Tuning a nanobody against a DUF7693 domain-containing protein

The target was a DUF7693 domain-containing protein: MTHRRSPNARDVYQCLRNVALGVHHLEVAARRDGGLIDVGIQGWQLTLALDTEGLAHCVRCQAPDGEQAGLEHWQRYGTNPADLLSLWERTQLERLLAP

The starting binder was this nanobody, numbered sequentially like the target: QVQLVETGGGLVQPGGSLRLSCTASGFIIEDYAMRWVRQAPGKGLEWLSGIRRSTNRTTYADSVKGRFTISRDNAKNTLYLQMNSLQPDDTAVYFCAAEGVYFDDGGYYYDGMDYWGQGTQVTVSS

Predicted complex (target, then binder):
């Protein structure tokens, strides 16, 4: 039996990259106070933080298999998923996240 | 040869300041997500701060926000950590690290790798 593992920053980055490339659709589920946006992407659920300079970071995620990860998990071991985005990829995502 | 070398550690009194440097060779740090991480004696790794690929956008752990400043000098291929208001519990080995993503010849995401320095000791003691 394989153990499911919590999503790492690169798993979430790949999910976001597929949206930036137009391969997958991003659906905004909610816009919350403090610049938080809940999105769905091919069974992923992400909470993204936006500030005055754009997409700041991914706060948490749930993969389609139900595994979860968040800031404490990623920052303890490495890089936030948003930190891996190229400028172009981030620009595409920010356009899709705009109201 | 890929290498990250941290310098600038040392002994400092509480309330003091230090500036750590991390010089990269074998790759261009602007193309990587760069970060500082520390390990206190007998403890696990603690992420402190990061700076994004190709921008100067930075992030900080709550424990160091307002006291530490990450910066990058692309011309010198060097990452910095300015540490102010140091306290005894900041005593640790400080590492810089680089994370990137790689694509195969067809443009498909392949994977990524971390590059880590060997660390520099910071000791805050009266």
């Amino acid at each position: 039996m394989t153990h499911r593992r919590s999503p790492n920053a690169r798993d979430v980055y790949q999910c976001l990259r597929n949206v930036a490339l137009g391969v997958h659709h991003l659906e905004v589920a909610a816009r919350r106070d403090g610049g938080l946006i809940d999105v769905g992407i091919q069974g992923w659920q992400l909470t993204l933080a936006l500030d005055t300079e754009g997409l700041a970071h991914c706060v948490r995620c749930q993969a389609p298999d139900g595994e979860q990860a968040g800031l404490e998990h990623w920052q303890r071991y490495g890089t936030n998923p948003a930190d891996l985005l190229s400028l172009w990829e981030r620009t595409q995502l920010e356009r899709l996240l705009a109201p | 040869q890929v290498q990250l070398v941290e310098t600038g550690g040392g002994l400092v009194q509480p309330g003091g300041s230090l500036r750590l440097s991390c010089t990269a060779s074998g790759f261009i740090i602007e193309d990587y997500a760069m970060r500082w991480v520390r390990q206190a004696p007998g403890k696990g790794l603690e992420w402190l701060s990061g700076i994004r690929r190709s921008t100067n956008r930075t992030t900080y752990a709550d424990s160091v926000k307002g006291r530490f400043t990450i910066s990058r000098d692309n011309a010198k291929n060097t990452l910095y950590l300015q540490m102010n208001s140091l306290q005894p519990d900041d005593t640790a080995v400080y590492f810089c690290a680089a994370e990137g993503v790689y694509f195969d010849d067809g443009g498909y995401y392949y994977d990524g790798m971390d590059y880590w320095g060997q660390g520099t000791q910071v000791t805050v003691s009266s």

All structures and binding outcomes here were predicted by computer, and none was measured.

The first variant swapped R to V at position 35, in the binder's CDR1 loop, where the arginine had rested against the target's G78 and hydrogen-bonded to its T79. The modelled interface deteriorated, and the starting design remained the parent, the best design so far and the base for further swaps. No reliable pose emerged, but a short, nonpolar valine probably could not replace arginine's reach and hydrogen bonding.

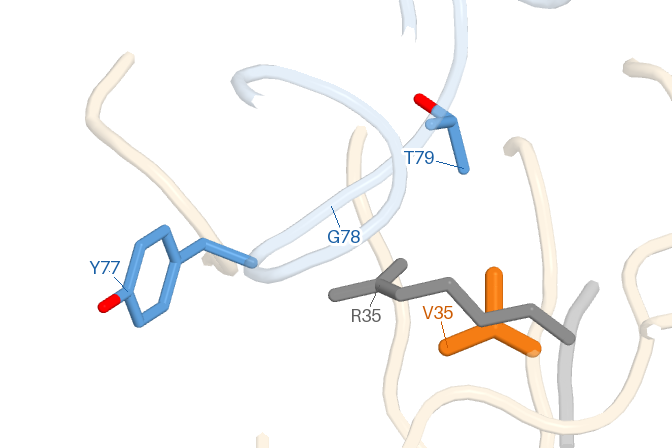
R to V at position 35, with the old side chain in gray, the new one in orange and target residues Y77, G78 and T79 in blue. Here and below, any dashes link polar atoms that lie close in one sampled model; the text counts only contacts that most of the models share.

Next came D to V at position 114, in CDR3, where the aspartate had formed a salt bridge with the target's R10. This swap made the modelled interface deteriorate and was dropped. The binder's placement was uncertain, though removing a negative charge beside R10 was a plausible cause.

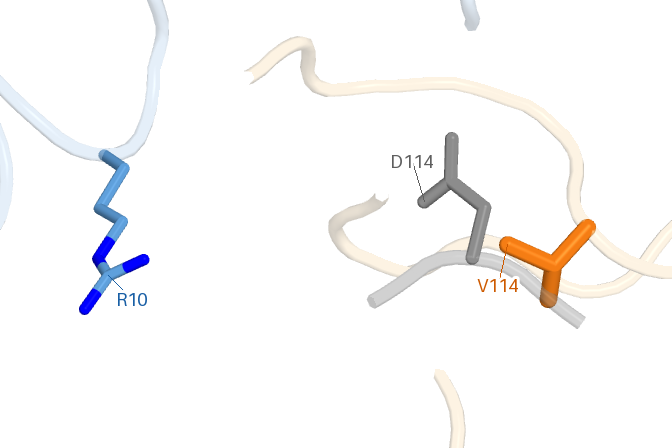
D to V at position 114, beside target R10.

In CDR2, a variant swapped R to S at position 52. The arginine had hydrogen-bonded to the backbone of target L55 and A56 and made a close salt bridge with target D83, while sitting near the target's positively charged R90. The modelled interface improved, and this variant became the parent.

The serine still touched D83. The binder's R53 gained a backbone-to-backbone hydrogen bond with that residue, its R57 took over the bond to target L55, and its V101 reached target R10, although its D114 lost the salt bridge there. A small, neutral side chain may have eased crowding and repulsion, letting the loop settle.

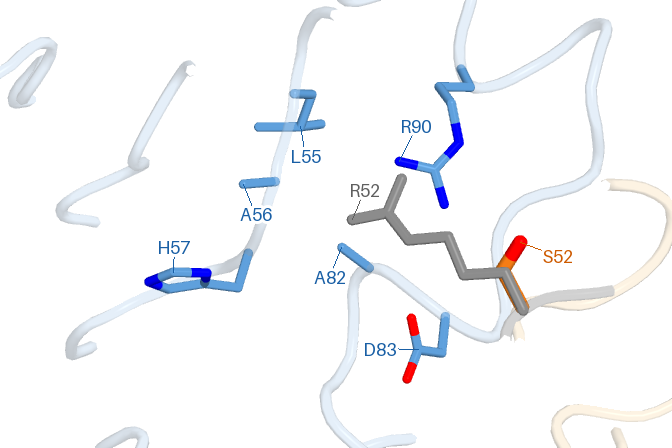
R to S at position 52, among target L55, A56, D83 and R90.

The following variant combined R to Y at position 35 with Y to N at position 110. The arginine had contacted target G78 and T79, whereas the CDR3 tyrosine had no consistent partner. The modelled interface deteriorated, so neither swap was kept. The binder's Y35 still lay against G78 but lacked the hydrogen bond to T79, its N110 only grazed target R10, and its V101 lost touch with R10. The missing hydrogen bond was a likely contributor, but the swaps could not be judged separately.

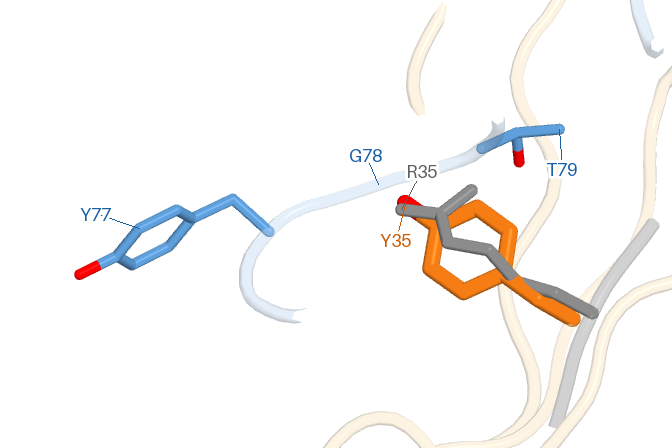
R to Y at position 35, near target Y77, G78 and T79.

Another variant swapped G to K at position 100, a CDR3 glycine that had brushed the target's R10 and L84. Here the modelled interface deteriorated, and the glycine stayed. The lysine found no lasting contact, so the contacts offered little explanation. Its positive charge may have been unwelcome near R10, or the loop may have needed glycine's flexibility.

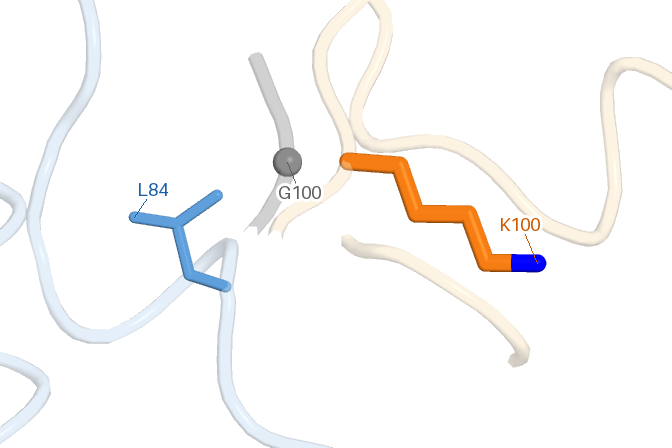
G to K at position 100, with target L84.

A to N at position 33 was then paired with G to E at position 112. The CDR1 alanine had sat against target D83, and the CDR3 glycine had lightly touched target R10. The modelled interface deteriorated sharply, and the pair was discarded. There was no dependable pose to inspect. Asparagine might have crowded D83, but either swap could have been responsible.

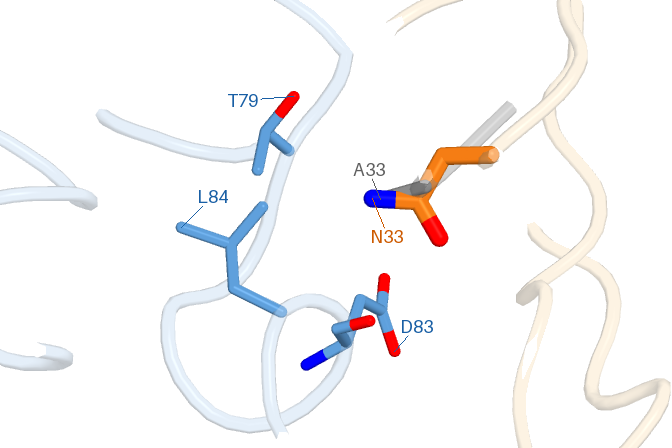
A to N at position 33, near target T79, D83 and L84.

A to N at position 33 was also tried with F to L at position 103, where the binder's CDR3 phenylalanine had lain against target Y13 and R17. A large deterioration of the modelled interface followed, leaving the parent in place. Again the pose was unresolved. The shared asparagine drew suspicion but was never tested alone, and leucine also gave up a flat ring of the kind that suits tyrosine and arginine neighbors.

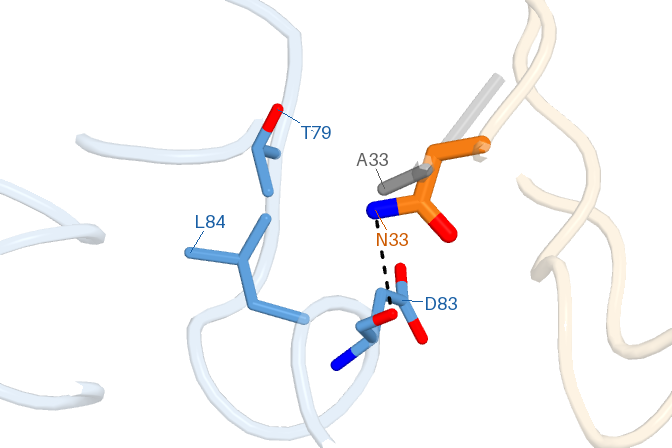
A to N at position 33 in this pairing, with target T79, D83 and L84.

A single swap, G to S at position 112, revisited the glycine at the edge of target R10. The modelled interface held about steady, and the parent was retained. The serine both touched R10 and hydrogen-bonded to it, so an added contact did not guarantee better predicted binding. The new bond may merely have replaced bonds to water.

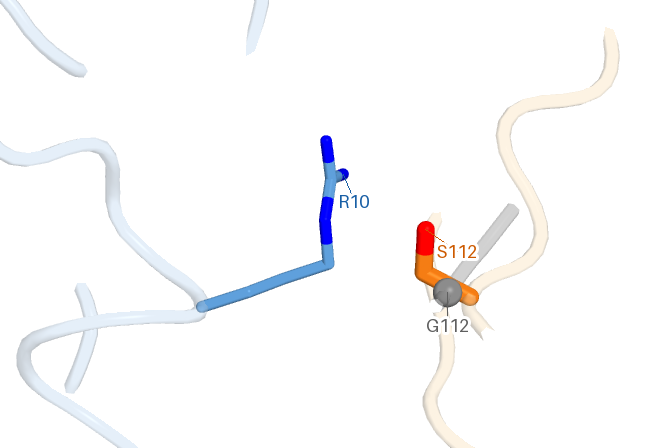
G to S at position 112, beside target R10.

Back in CDR1, R to D at position 35 replaced the arginine that met target G78 and T79. The modelled interface deteriorated severely, and the swap was dropped. No trustworthy pose was found. Besides shortening the side chain, aspartate reversed its charge in the neighborhood of target D83, which could explain why it fared worse than valine or tyrosine.

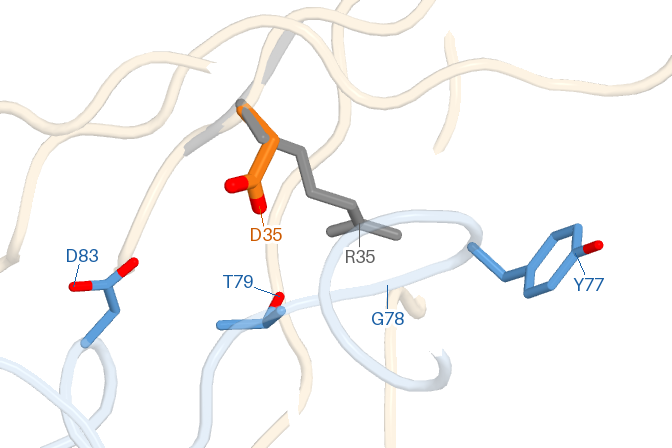
R to D at position 35, with the variant laid onto the parent's pose near target Y77, G78, T79 and D83.

The next variant swapped S to K at position 52, where the serine had rested on target D83. The modelled interface deteriorated, so serine stayed. Lysine restored a salt bridge to D83 and a hydrogen bond to the backbone of target A56, but also put positive charge back near target R90. The binder's framework residue W47 shifted from target Q75 to Y77 and G78. As with arginine, bulk and repulsion seemed to outweigh the salt bridge.

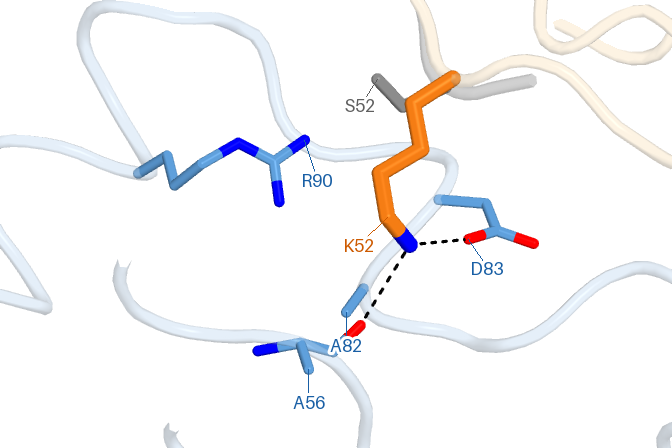
S to K at position 52, among target A56, A82, D83 and R90.

R to S at position 35 came together with V to K at position 101. The arginine had engaged target G78 and T79, and the CDR3 valine had nestled against target R10 and Y13. With both swaps the modelled interface deteriorated greatly, and neither was carried forward. The binder could not be placed with confidence. Serine probably lacked arginine's reach and lysine may have repelled R10, but their shares of the loss were unknown.

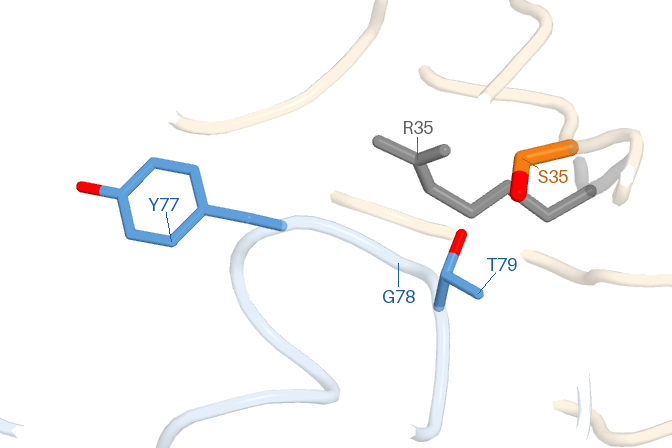
R to S at position 35, near target Y77, G78 and T79.

Another pair was S to D at position 54, in CDR2, and G to D at position 112. The serine had only skimmed target L87, as the glycine had target R10. The modelled interface improved, and both aspartates passed into the new parent.

The binder's D54 lay against target S86 and hydrogen-bonded to the backbone of L87, while its D112 had no stable partner. Binder R53 gained contact with target L85, binder Y109 hydrogen-bonded to target D11, and binder D111 made a backbone hydrogen bond to R10. L87 began a helix, where exposed backbone NH groups tend to welcome aspartate. That made D54 an attractive explanation, although neither swap was isolated.

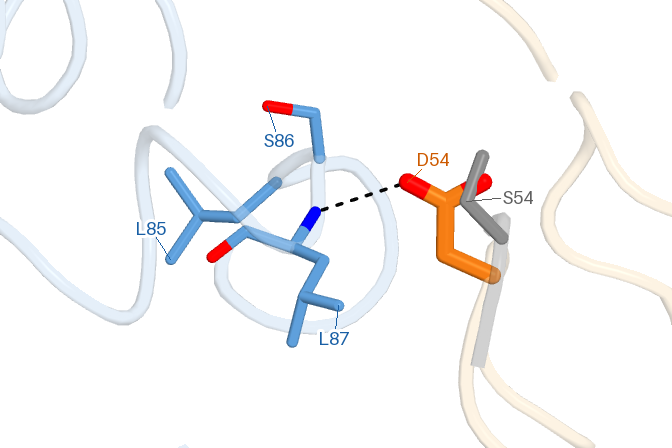
S to D at position 54, beside target L85, S86 and L87.

On this parent, S to H at position 52 again replaced the serine next to target D83. The modelled interface deteriorated steeply, and the swap was set aside. Histidine touched and hydrogen-bonded to both D83 and R90 of the target, so its contacts did not explain the loss. Since arginine, lysine and histidine all trailed serine, limited room was the simplest inference.

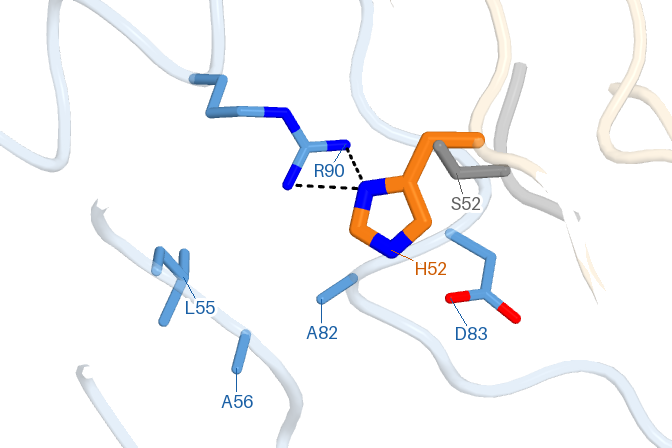
S to H at position 52, among target L55, A56, D83 and R90.

A further variant swapped Y to I at position 102, a CDR3 residue with no regular contact with the target. This time the modelled interface improved, making the variant the parent. Isoleucine had no steady partner either, but the binder's D112 now pressed against target R10 in a salt bridge. Meanwhile, binder Y109 lost its contacts with target R10 and D11, and binder D111 lost its bond to R10. The benefit was probably indirect, through a change in the loop's shape.

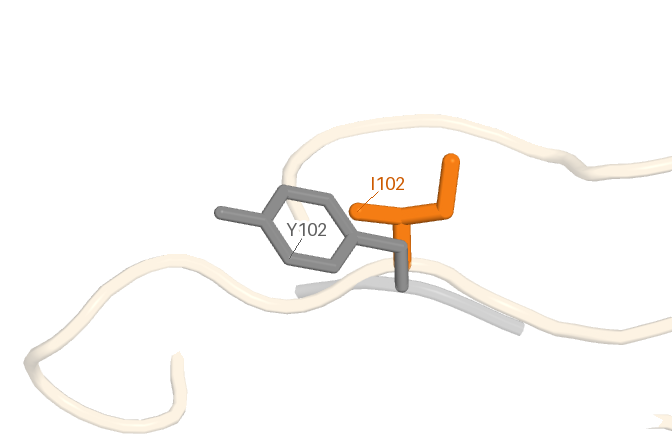
Y to I at position 102, with no target residue near enough to draw.

R to V at position 57 was then combined with G to Y at position 107. The CDR2 arginine had formed a salt bridge with target D51 and touched target A56, close to the like charge of target R90. The CDR3 glycine had hydrogen-bonded through its backbone to target R17. The modelled interface deteriorated heavily, and the parent stood.

Valine leaned on R90 and lost the salt bridge, while tyrosine made no persistent contact. New contacts from the binder's R35, R53 and T55 evidently did not compensate. Either the lost salt bridge or the lost backbone bond could have mattered.

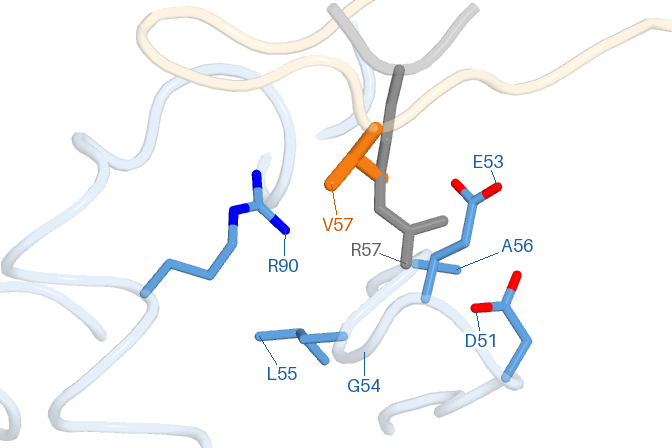
R to V at position 57, near target D51, E53, A56 and R90.

G to Y at position 107 was also tried alone, replacing the glycine bonded to target R17. The modelled interface again deteriorated by a wide margin, and glycine was kept. The bond to R17 vanished, as did the salt bridge from binder D112 to target R10, though binder Y108 gained contact with target Q14. Glycine probably allowed a backbone shape that tyrosine could not easily adopt. This swap was enough for a large loss by itself, which left the effect of valine at position 57 unknown.

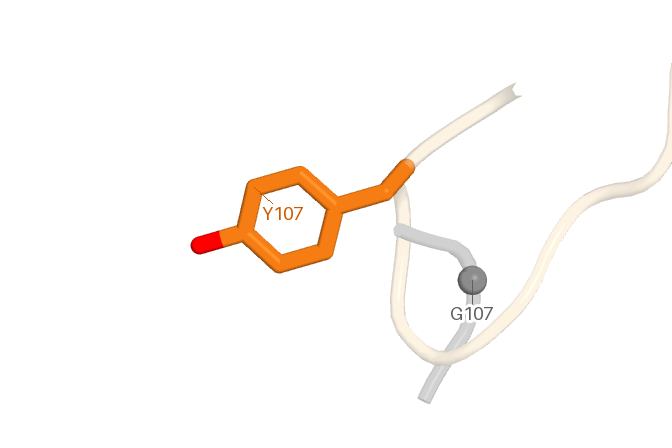
G to Y at position 107, with the parent laid onto the new pose and no target residue near enough to draw.

The best design overall carried R to S at position 52, S to D at position 54, Y to I at position 102 and G to D at position 112. Its modelled interface had improved greatly over the start, and its pose was predicted with confidence.

Its sequence was: QVQLVETGGGLVQPGGSLRLSCTASGFIIEDYAMRWVRQAPGKGLEWLSGISRDTNRTTYADSVKGRFTISRDNAKNTLYLQMNSLQPDDTAVYFCAAEGVIFDDGGYYYDDMDYWGQGTQVTVSS

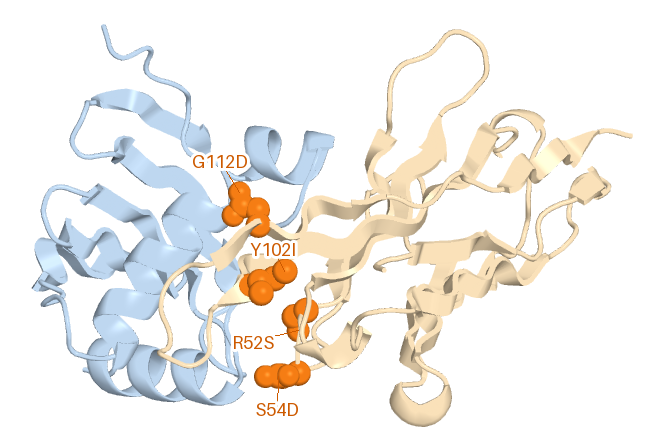
The whole final complex, with the target in pale blue, the binder in pale orange and the side chains that differ from the start as orange spheres.

Against the target's stretch from Q75 to R90, the predictions favored small binder side chains facing D83: serine at position 52 and, less certainly, alanine at position 33. They favored a long, hydrogen-bonding arginine at position 35, which finally met target G78 and the backbone of Y77, and they were compatible with aspartate at position 54 at the start of the L87 helix. Binder W47 against target Q75, R53 along target D83 to S86, and R57 paired with target D51 also carried this side, though none was tested alone.

Against the target's helix from R10 to R17, the preferred design used CDR3 acids at positions 99 and 112 to pair with R10, a compact nonpolar V101 and an aromatic F103 to cover target Y13, and G107 to bond through its backbone to R17. Isoleucine was favored over tyrosine at position 102, away from direct contact. The predictions argued against replacing the binder's R35, enlarging position 52, putting lysine or tyrosine in place of the glycines at positions 100 and 107 respectively, and assuming that an extra hydrogen bond or salt bridge meant a better design.